The target is ferredoxin from a Candidatus Woesearchaeota archaeon.

Target sequence: MTEHEHEAVQQPVQGQKPEHKEESAPVAGKRYKVIFERPGCIGAAACAAVAPQFWEIVSDGKADLTGAKRLQNNEIHELEIDEKDLAVMKDAAEACPVTVIHIEDKKTGKRII

Starting nanobody, numbered sequentially along the chain like the target: EVQLVESGGGLVQPGGSLRLSCVGSGRSLNNYDIGWYRQAPGQEPEFLARIFLLGAPSYADSVKGRFTISRDLAKSTVYLQMDYLKPEDTAVYYCNAQDSNLEPEAWGQGTQVTVSS

All structures and binding outcomes here come from computation, and none has been measured.

## Trial 1: Larger rings in CDR2

Problem: The starting nanobody is the first parent sequence, meaning the best design so far. How does it respond to F52W/L54F/S58N in CDR2, together with S100T in CDR3?

Solution: The variant underperforms badly in silico and is dropped. It cannot be placed reliably on the target, so its contacts are unknown. In the parent sequence, binder F52 rests against target I35, H102 and E104, while binder S58 hydrogen-bonds to target K33 and E104. Tryptophan may crowd this patch, though any of the changes could contribute.

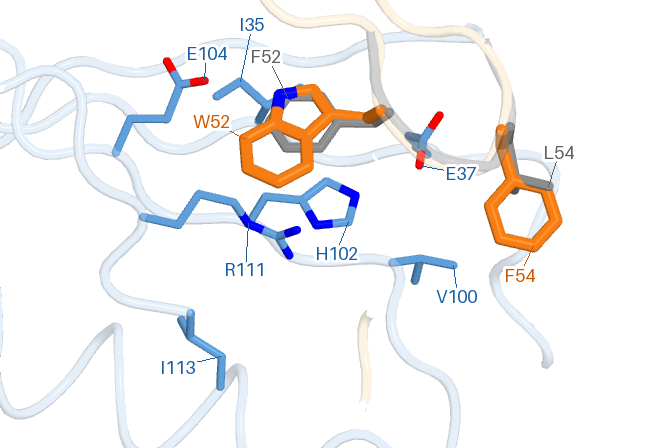
F52W/L54F near target I35, E37 and H102, overlaid on the earlier pose, with old side chains gray, new ones orange and target residues blue. Throughout, dashed lines are the polar contacts of just the one model drawn; the text goes by what most predictions agree on, which may be fewer bonds.

## Trial 2: Histidine and proline

Problem: What follows from D33H/L102P, which removes a charge from CDR1 and stiffens CDR3?

Solution: The calculation favors this pair, and it becomes the parent sequence. Binder H33 lies against target R111, replacing the aspartate's salt bridge, and P102 only grazes the arginine that leucine leaned on. Meanwhile, binder Q98 and the backbone of binder N101 gain hydrogen bonds to R111. A better arrangement of CDR3 may outweigh the lost charge pair.

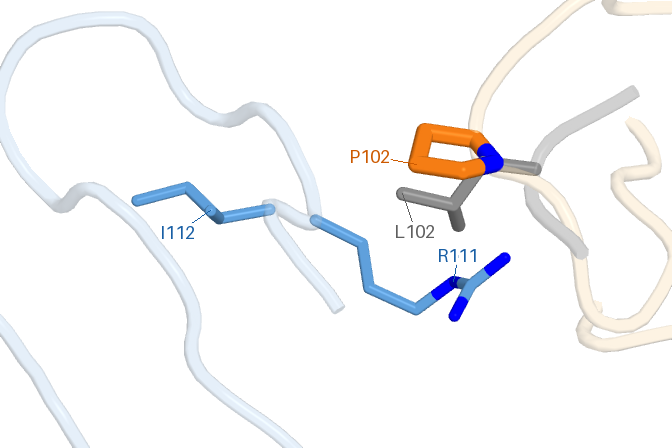
L102P beside target R111 and I112, with the old binder overlaid on the new pose.

## Trial 3: Two hydroxyl groups

Problem: Does CDR2 benefit from the more polar side chains of F52Y/L53T?

Solution: Yes, the variant outperforms in silico, and both changes are carried forward. Binder Y52 keeps the ring's contacts with target I35, E37 and H102 and adds a hydrogen bond to target E104, a plausible source of the gain. Position 53 only brushes target E37 either way. The pose also shifts, bringing binder P102 against target R111 while binder Q98 loses its hold there.

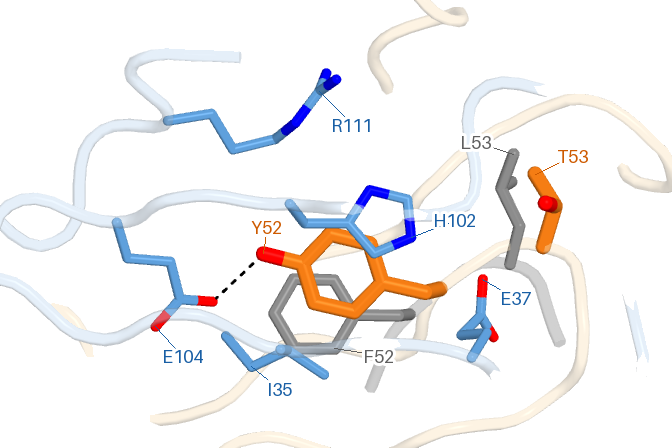
F52Y/L53T with target I35, E37, H102 and E104.

## Trial 4: A more hydrophobic CDR2

Problem: Y52F/T53L/L54F/P57T restores two starting residues, adds a ring and removes a proline. How does this CDR2 fare?

Solution: It is disfavored by the calculation. Binder F54 keeps the backbone hydrogen bond to target E37 and reaches further, to target P39, G40 and V100. However, position 52 loses its hydrogen bond to target E104, and in the shifted pose binder S58 and D61 release target K33 and K106, respectively. The added surface apparently does not make up for these losses.

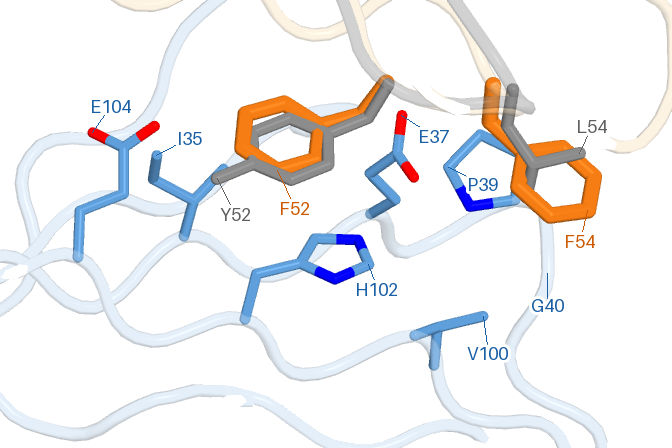
Y52F/L54F among target I35, E37, P39, G40, V100 and E104.

## Trial 5: Tryptophan and proline

Problem: Can CDR2 accommodate Y52W/A56P?

Solution: The calculation strongly disfavors it and finds no dependable binding arrangement. In the parent sequence, binder A56 touches target I76 and makes a backbone hydrogen bond to target E37. Proline lacks an amide hydrogen and constrains the backbone, which could disturb that pairing. Tryptophan at 52 is again suspect, but again not tested alone.

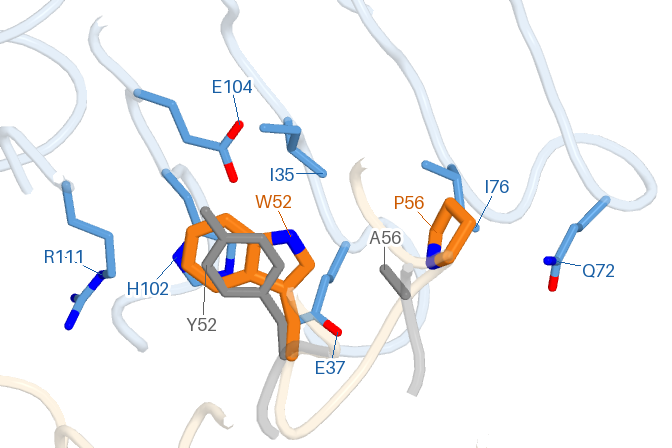
Y52W/A56P overlaid on the earlier pose, near target I35, E37, I76 and E104.

## Trial 6: Moving an arginine

Problem: R50W/S58R takes an arginine from one end of CDR2 and puts one at the other. What is the result?

Solution: This variant underperforms by a wide margin in silico, with its placement unresolved. Binder R50 normally forms a salt bridge with target E104 and a hydrogen bond to the backbone of target G109. Tryptophan cannot supply that charge, and arginine at 58 would probably bring a positive charge near target K33.

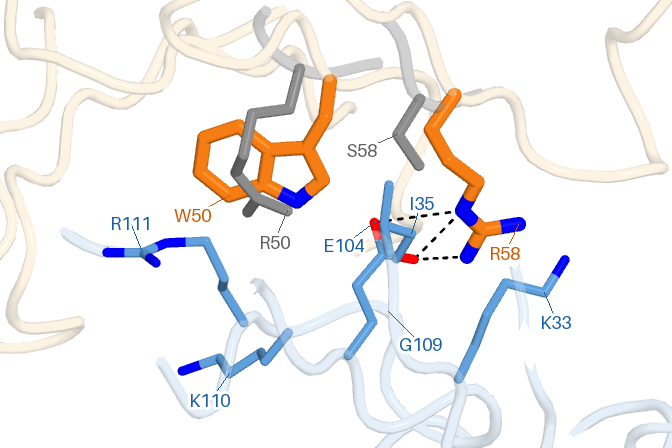
R50W/S58R with target K33, E104, G109 and R111.

## Trial 7: Phenylalanine and leucine

Problem: What happens when Y52F/P102L returns one CDR2 position and one CDR3 position to their starting residues?

Solution: The two designs perform about equally in silico, so the parent sequence stays. Binder F52 covers the same patch without hydrogen-bonding to target E104. Binder L102 touches target R111 and I112, while binder S100 loses its backbone bond to R111. Neither tyrosine nor proline seems indispensable, although opposing effects could be cancelling.

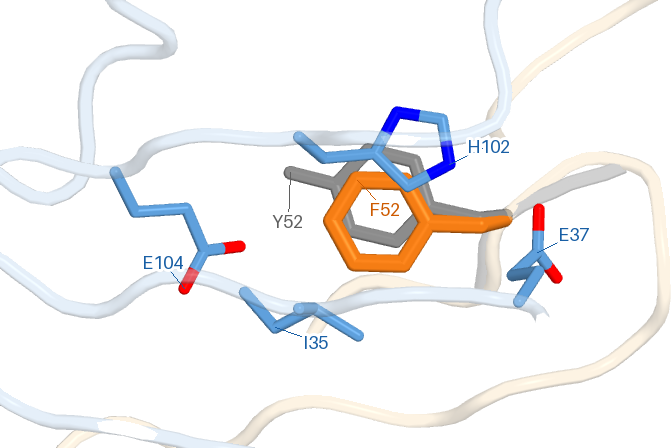
Y52F against target I35, E37, H102 and E104, with the old binder overlaid on the new pose.

## Trial 8: Neighboring lysines

Problem: How does CDR2 do with the two added positive charges of Y52K/T53K?

Solution: It is heavily disfavored by the calculation, and no trustworthy complex emerges. Target E37 and E104 might seem to invite lysine, but binder Y52 also covers target I35 and H102. A flexible, charged chain is probably a poor substitute for that flat ring.

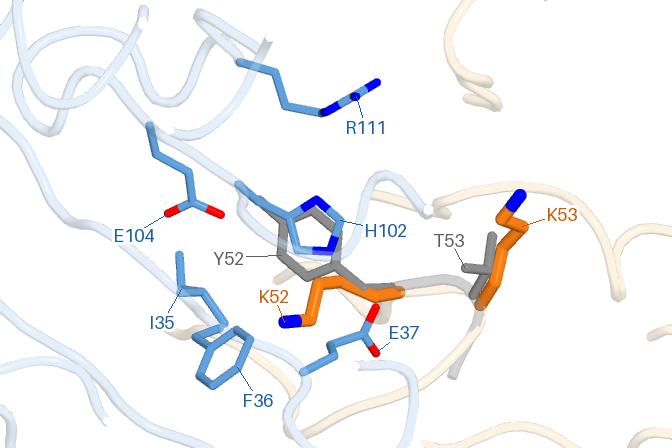
Y52K/T53K overlaid on the earlier pose, beside target I35, E37, H102 and E104.

## Trial 9: Redistributing bulk

Problem: L54V/A56F/S100D/E105I shifts bulk within CDR2 and relocates a negative charge in CDR3. Does it help?

Solution: No, it underperforms in silico. Binder F56 finds target I35, L71 and Q72 while still touching I76, but binder positions 54, 55 and 56 all lose their backbone hydrogen bonds to target E37. The larger ring may push the loop out of alignment. In CDR3, binder D100 retains the backbone bond to target R111, and I105 makes no lasting contact.

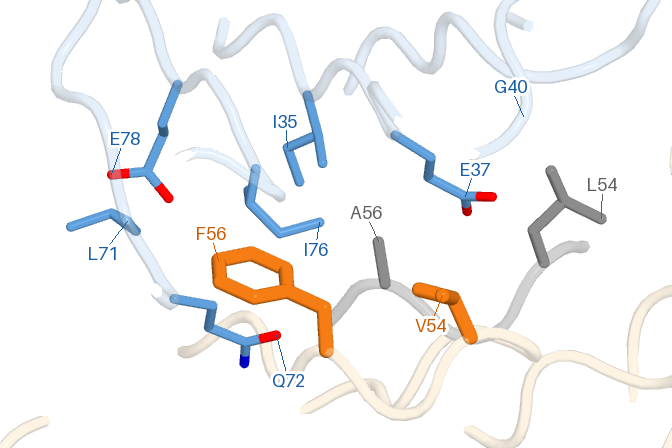
L54V/A56F near target I35, E37, L71, Q72 and I76.

## Trial 10: Changes in all three loops

Problem: N31T/H33D/Y52F/P102L adds two CDR1 changes to the pair from trial 7. How does it compare with the parent sequence?

Solution: The calculation disfavors it sharply. Binder D33 regains the salt bridge to target R111, but binder N101 loses its backbone bond to that arginine, and F52 lacks the hydrogen bond to target E104. Since Y52F/P102L alone is roughly neutral, the CDR1 pair is implicated. Position 31 makes no stable contact, so H33D is the likelier cause, though the contacts hardly explain so large a drop.

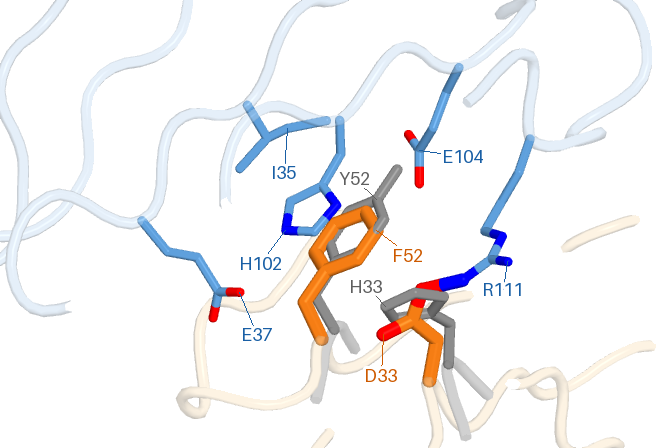
H33D/Y52F with target I35, H102, E104 and R111.

## Trial 11: Opposite charges

Problem: What is the effect of H33D/S100R, with an acid in CDR1 and a base in CDR3?

Solution: The pair underperforms in silico. Binder D33 again forms a salt bridge with target R111, but binder R100 sets a like charge beside it and loses serine's backbone bond. Binder P102 also slips off R111. Repulsion is a plausible cost, and once more the salt bridge does not secure a better result.

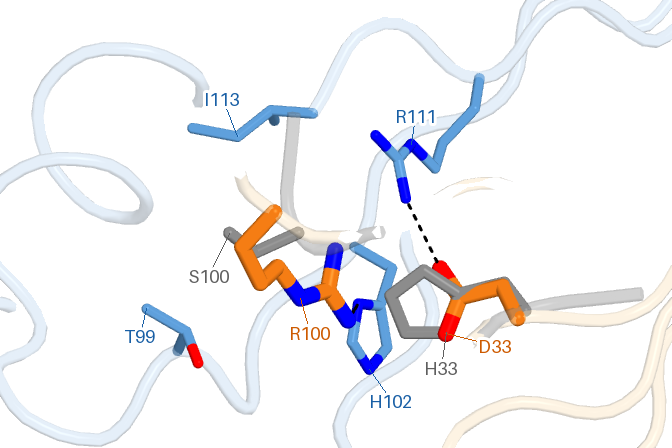
H33D/S100R around target T99, H102, R111 and I113.

## Trial 12: Related side chains

Problem: H33Y/R50K/Y52H/P102I keeps rings at 33 and 52 and a positive charge at 50, while replacing a CDR3 proline. Are these changes tolerated?

Solution: Together they are strongly disfavored by the calculation, leaving the binding geometry uncertain. Lysine may be unable to link target E104 and G109 as binder R50 does, and histidine offers target I35 less surface than tyrosine. The other changes alter residues lying against target R111, so no single cause stands out.

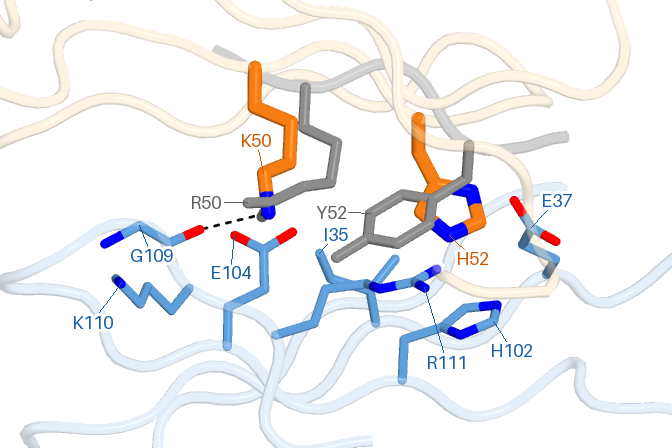
R50K/Y52H near target I35, E104, G109 and R111.

## Trial 13: Serine out, serine in

Problem: How does the binder fare with S58F in CDR2 and P102S in CDR3?

Solution: It underperforms severely in silico. Binder F58 touches target K33, I35, E104 and K106 but cannot make serine's hydrogen bonds, and binder S102 has no persistent contact. As the pose moves, binder R50 loses its bond to target G109, binder D61 its salt bridge to target K106, and binder D99 its backbone bond to target R111. New contacts from binder N101 apparently cannot compensate.

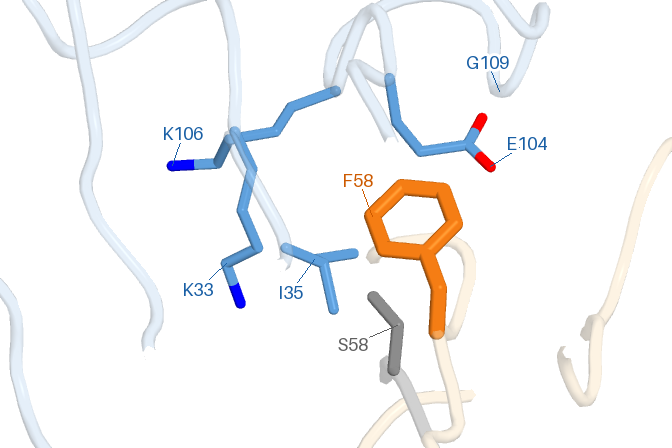
S58F among target K33, I35, E104 and K106.

## Trial 14: Phenylalanine and methionine

Problem: What does H33F/G55M, which makes both CDR1 and CDR2 more hydrophobic, do?

Solution: The calculation goes heavily against it and gives no credible docking. Binder G55 hydrogen-bonds to target E37 through its backbone, possibly in a conformation that methionine adopts poorly. Phenylalanine at 33 also removes histidine's polar atoms from beside target R111. Either change could be responsible.

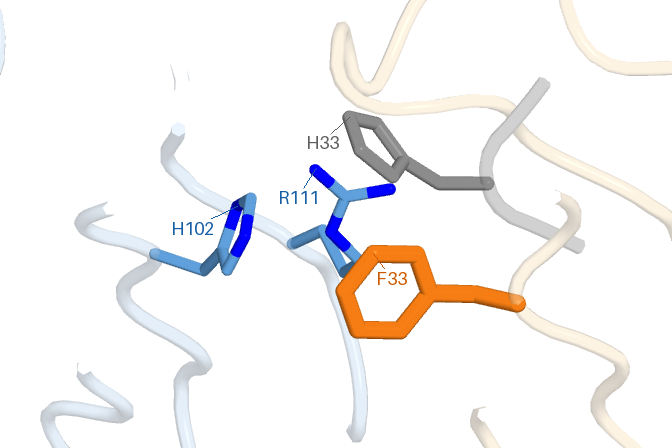
H33F next to target H102 and R111.

## Trial 15: Arginine and a revised CDR3

Problem: Does L54R/Q98I/S100T/E105W, with one change in CDR2 and three in CDR3, improve on the parent sequence?

Solution: No, it underperforms greatly in silico, without a reliable pose to inspect. Arginine at 54 could in principle pair with target E37, but it replaces a leucine that already fits against that residue. Binder Q98 and E105 have only marginal contacts to lose, so the contacts leave the cause open.

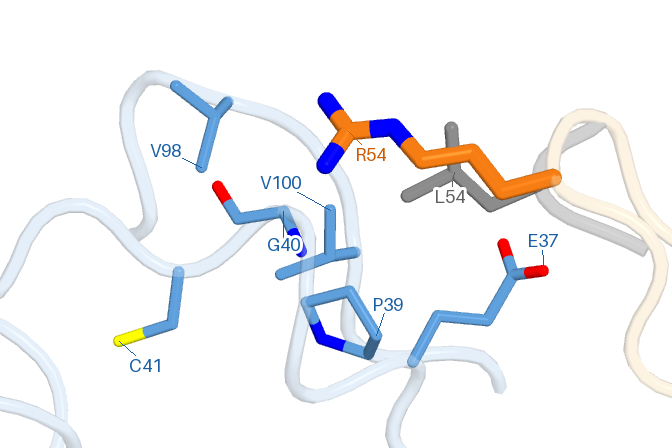
L54R overlaid on the earlier pose, near target E37, P39, G40 and V100.

## Trial 16: Lysine and a revised CDR3

Problem: What comes of combining Y52K in CDR2 with D99Y/S100E/P102Q in CDR3?

Solution: This combination is strongly disfavored, and the calculation cannot settle on a complex. As in trial 8, the binder loses its ring over target I35 and H102. The CDR3 changes may also disturb the loop around target R111, where binder D99 and S100 make backbone bonds and P102 makes side-chain contact.

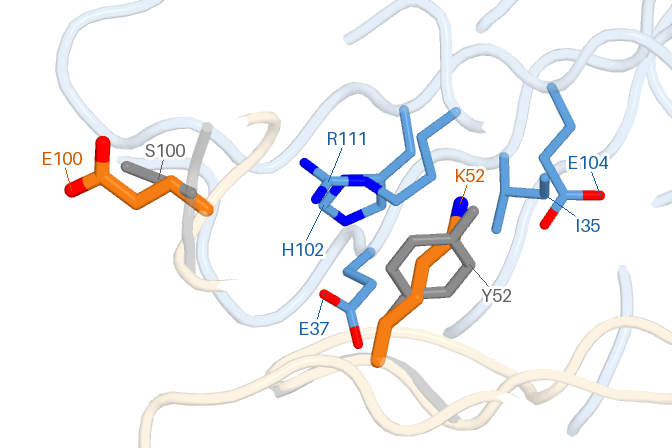
Y52K/S100E overlaid on the earlier pose, with target I35, H102, E104 and R111.

## Trial 17: Three threonines and an aspartate

Problem: How does P57T/S58T in CDR2, joined by D99T/P104D in CDR3, turn out?

Solution: It outperforms in silico and becomes the parent sequence. Binder T58 keeps the hydrogen bond to target E104, gives up the one to target K33, and now touches target I35, plausibly through its added methyl group. Binder T99 preserves the backbone bond to target R111, while T57 and D104 contribute little or no contact. The shifted pose brings binder Y52 and Q98 onto R111, though binder N101 releases it and binder D61 leaves target K106. The gain cannot be assigned to one change.

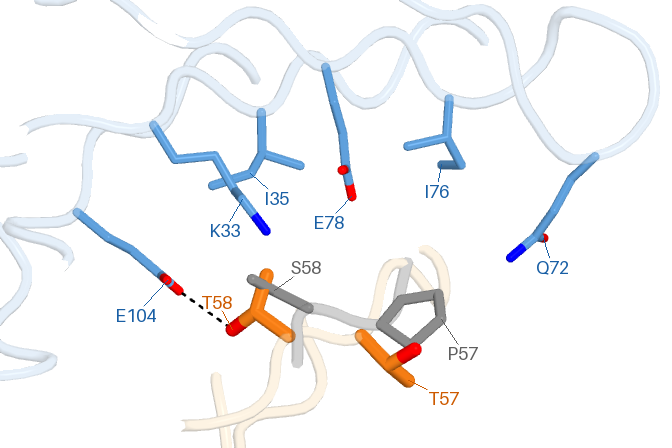
P57T/S58T with target K33, I35, E78 and E104.

## What the target wants

The best design overall carries D33H/F52Y/L53T/P57T/S58T/D99T/L102P/P104D. It far outperforms the starting nanobody in silico, and its interface is predicted with confidence.

Final sequence: EVQLVESGGGLVQPGGSLRLSCVGSGRSLNNYHIGWYRQAPGQEPEFLARIYTLGATTYADSVKGRFTISRDLAKSTVYLQMDYLKPEDTAVYYCNAQTSNPEDEAWGQGTQVTVSS

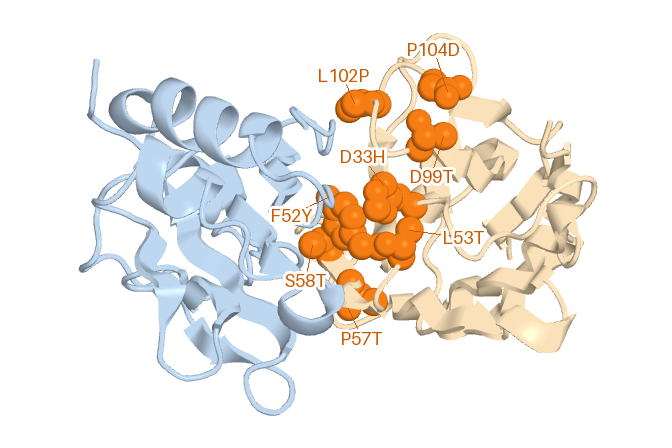
The final complex, with the target pale blue, the binder pale orange and side chains that differ from the start as orange spheres.

The predictions favor a CDR2 fitted against the target strands bearing I35, E37, H102 and E104. They keep arginine at binder 50 to link target E104 and G109, tyrosine or perhaps phenylalanine at 52, and a small hydroxyl side chain at 58. Binder L54, G55 and A56 hold target E37 through their backbones, and framework F47 rests on target G109.

Around target R111, they favor histidine over aspartate at binder 33, backbone hydrogen bonds from binder 99 and 100, and proline or leucine at 102.

The disfavored variants, all involving combined changes, suggest avoiding tryptophan or lysine at binder 52, bulk at 55, 56 or 58, and added positive charge near target R111. Extra hydrophobic contact does not appear to pay when it costs the hydrogen bonds that align these loops.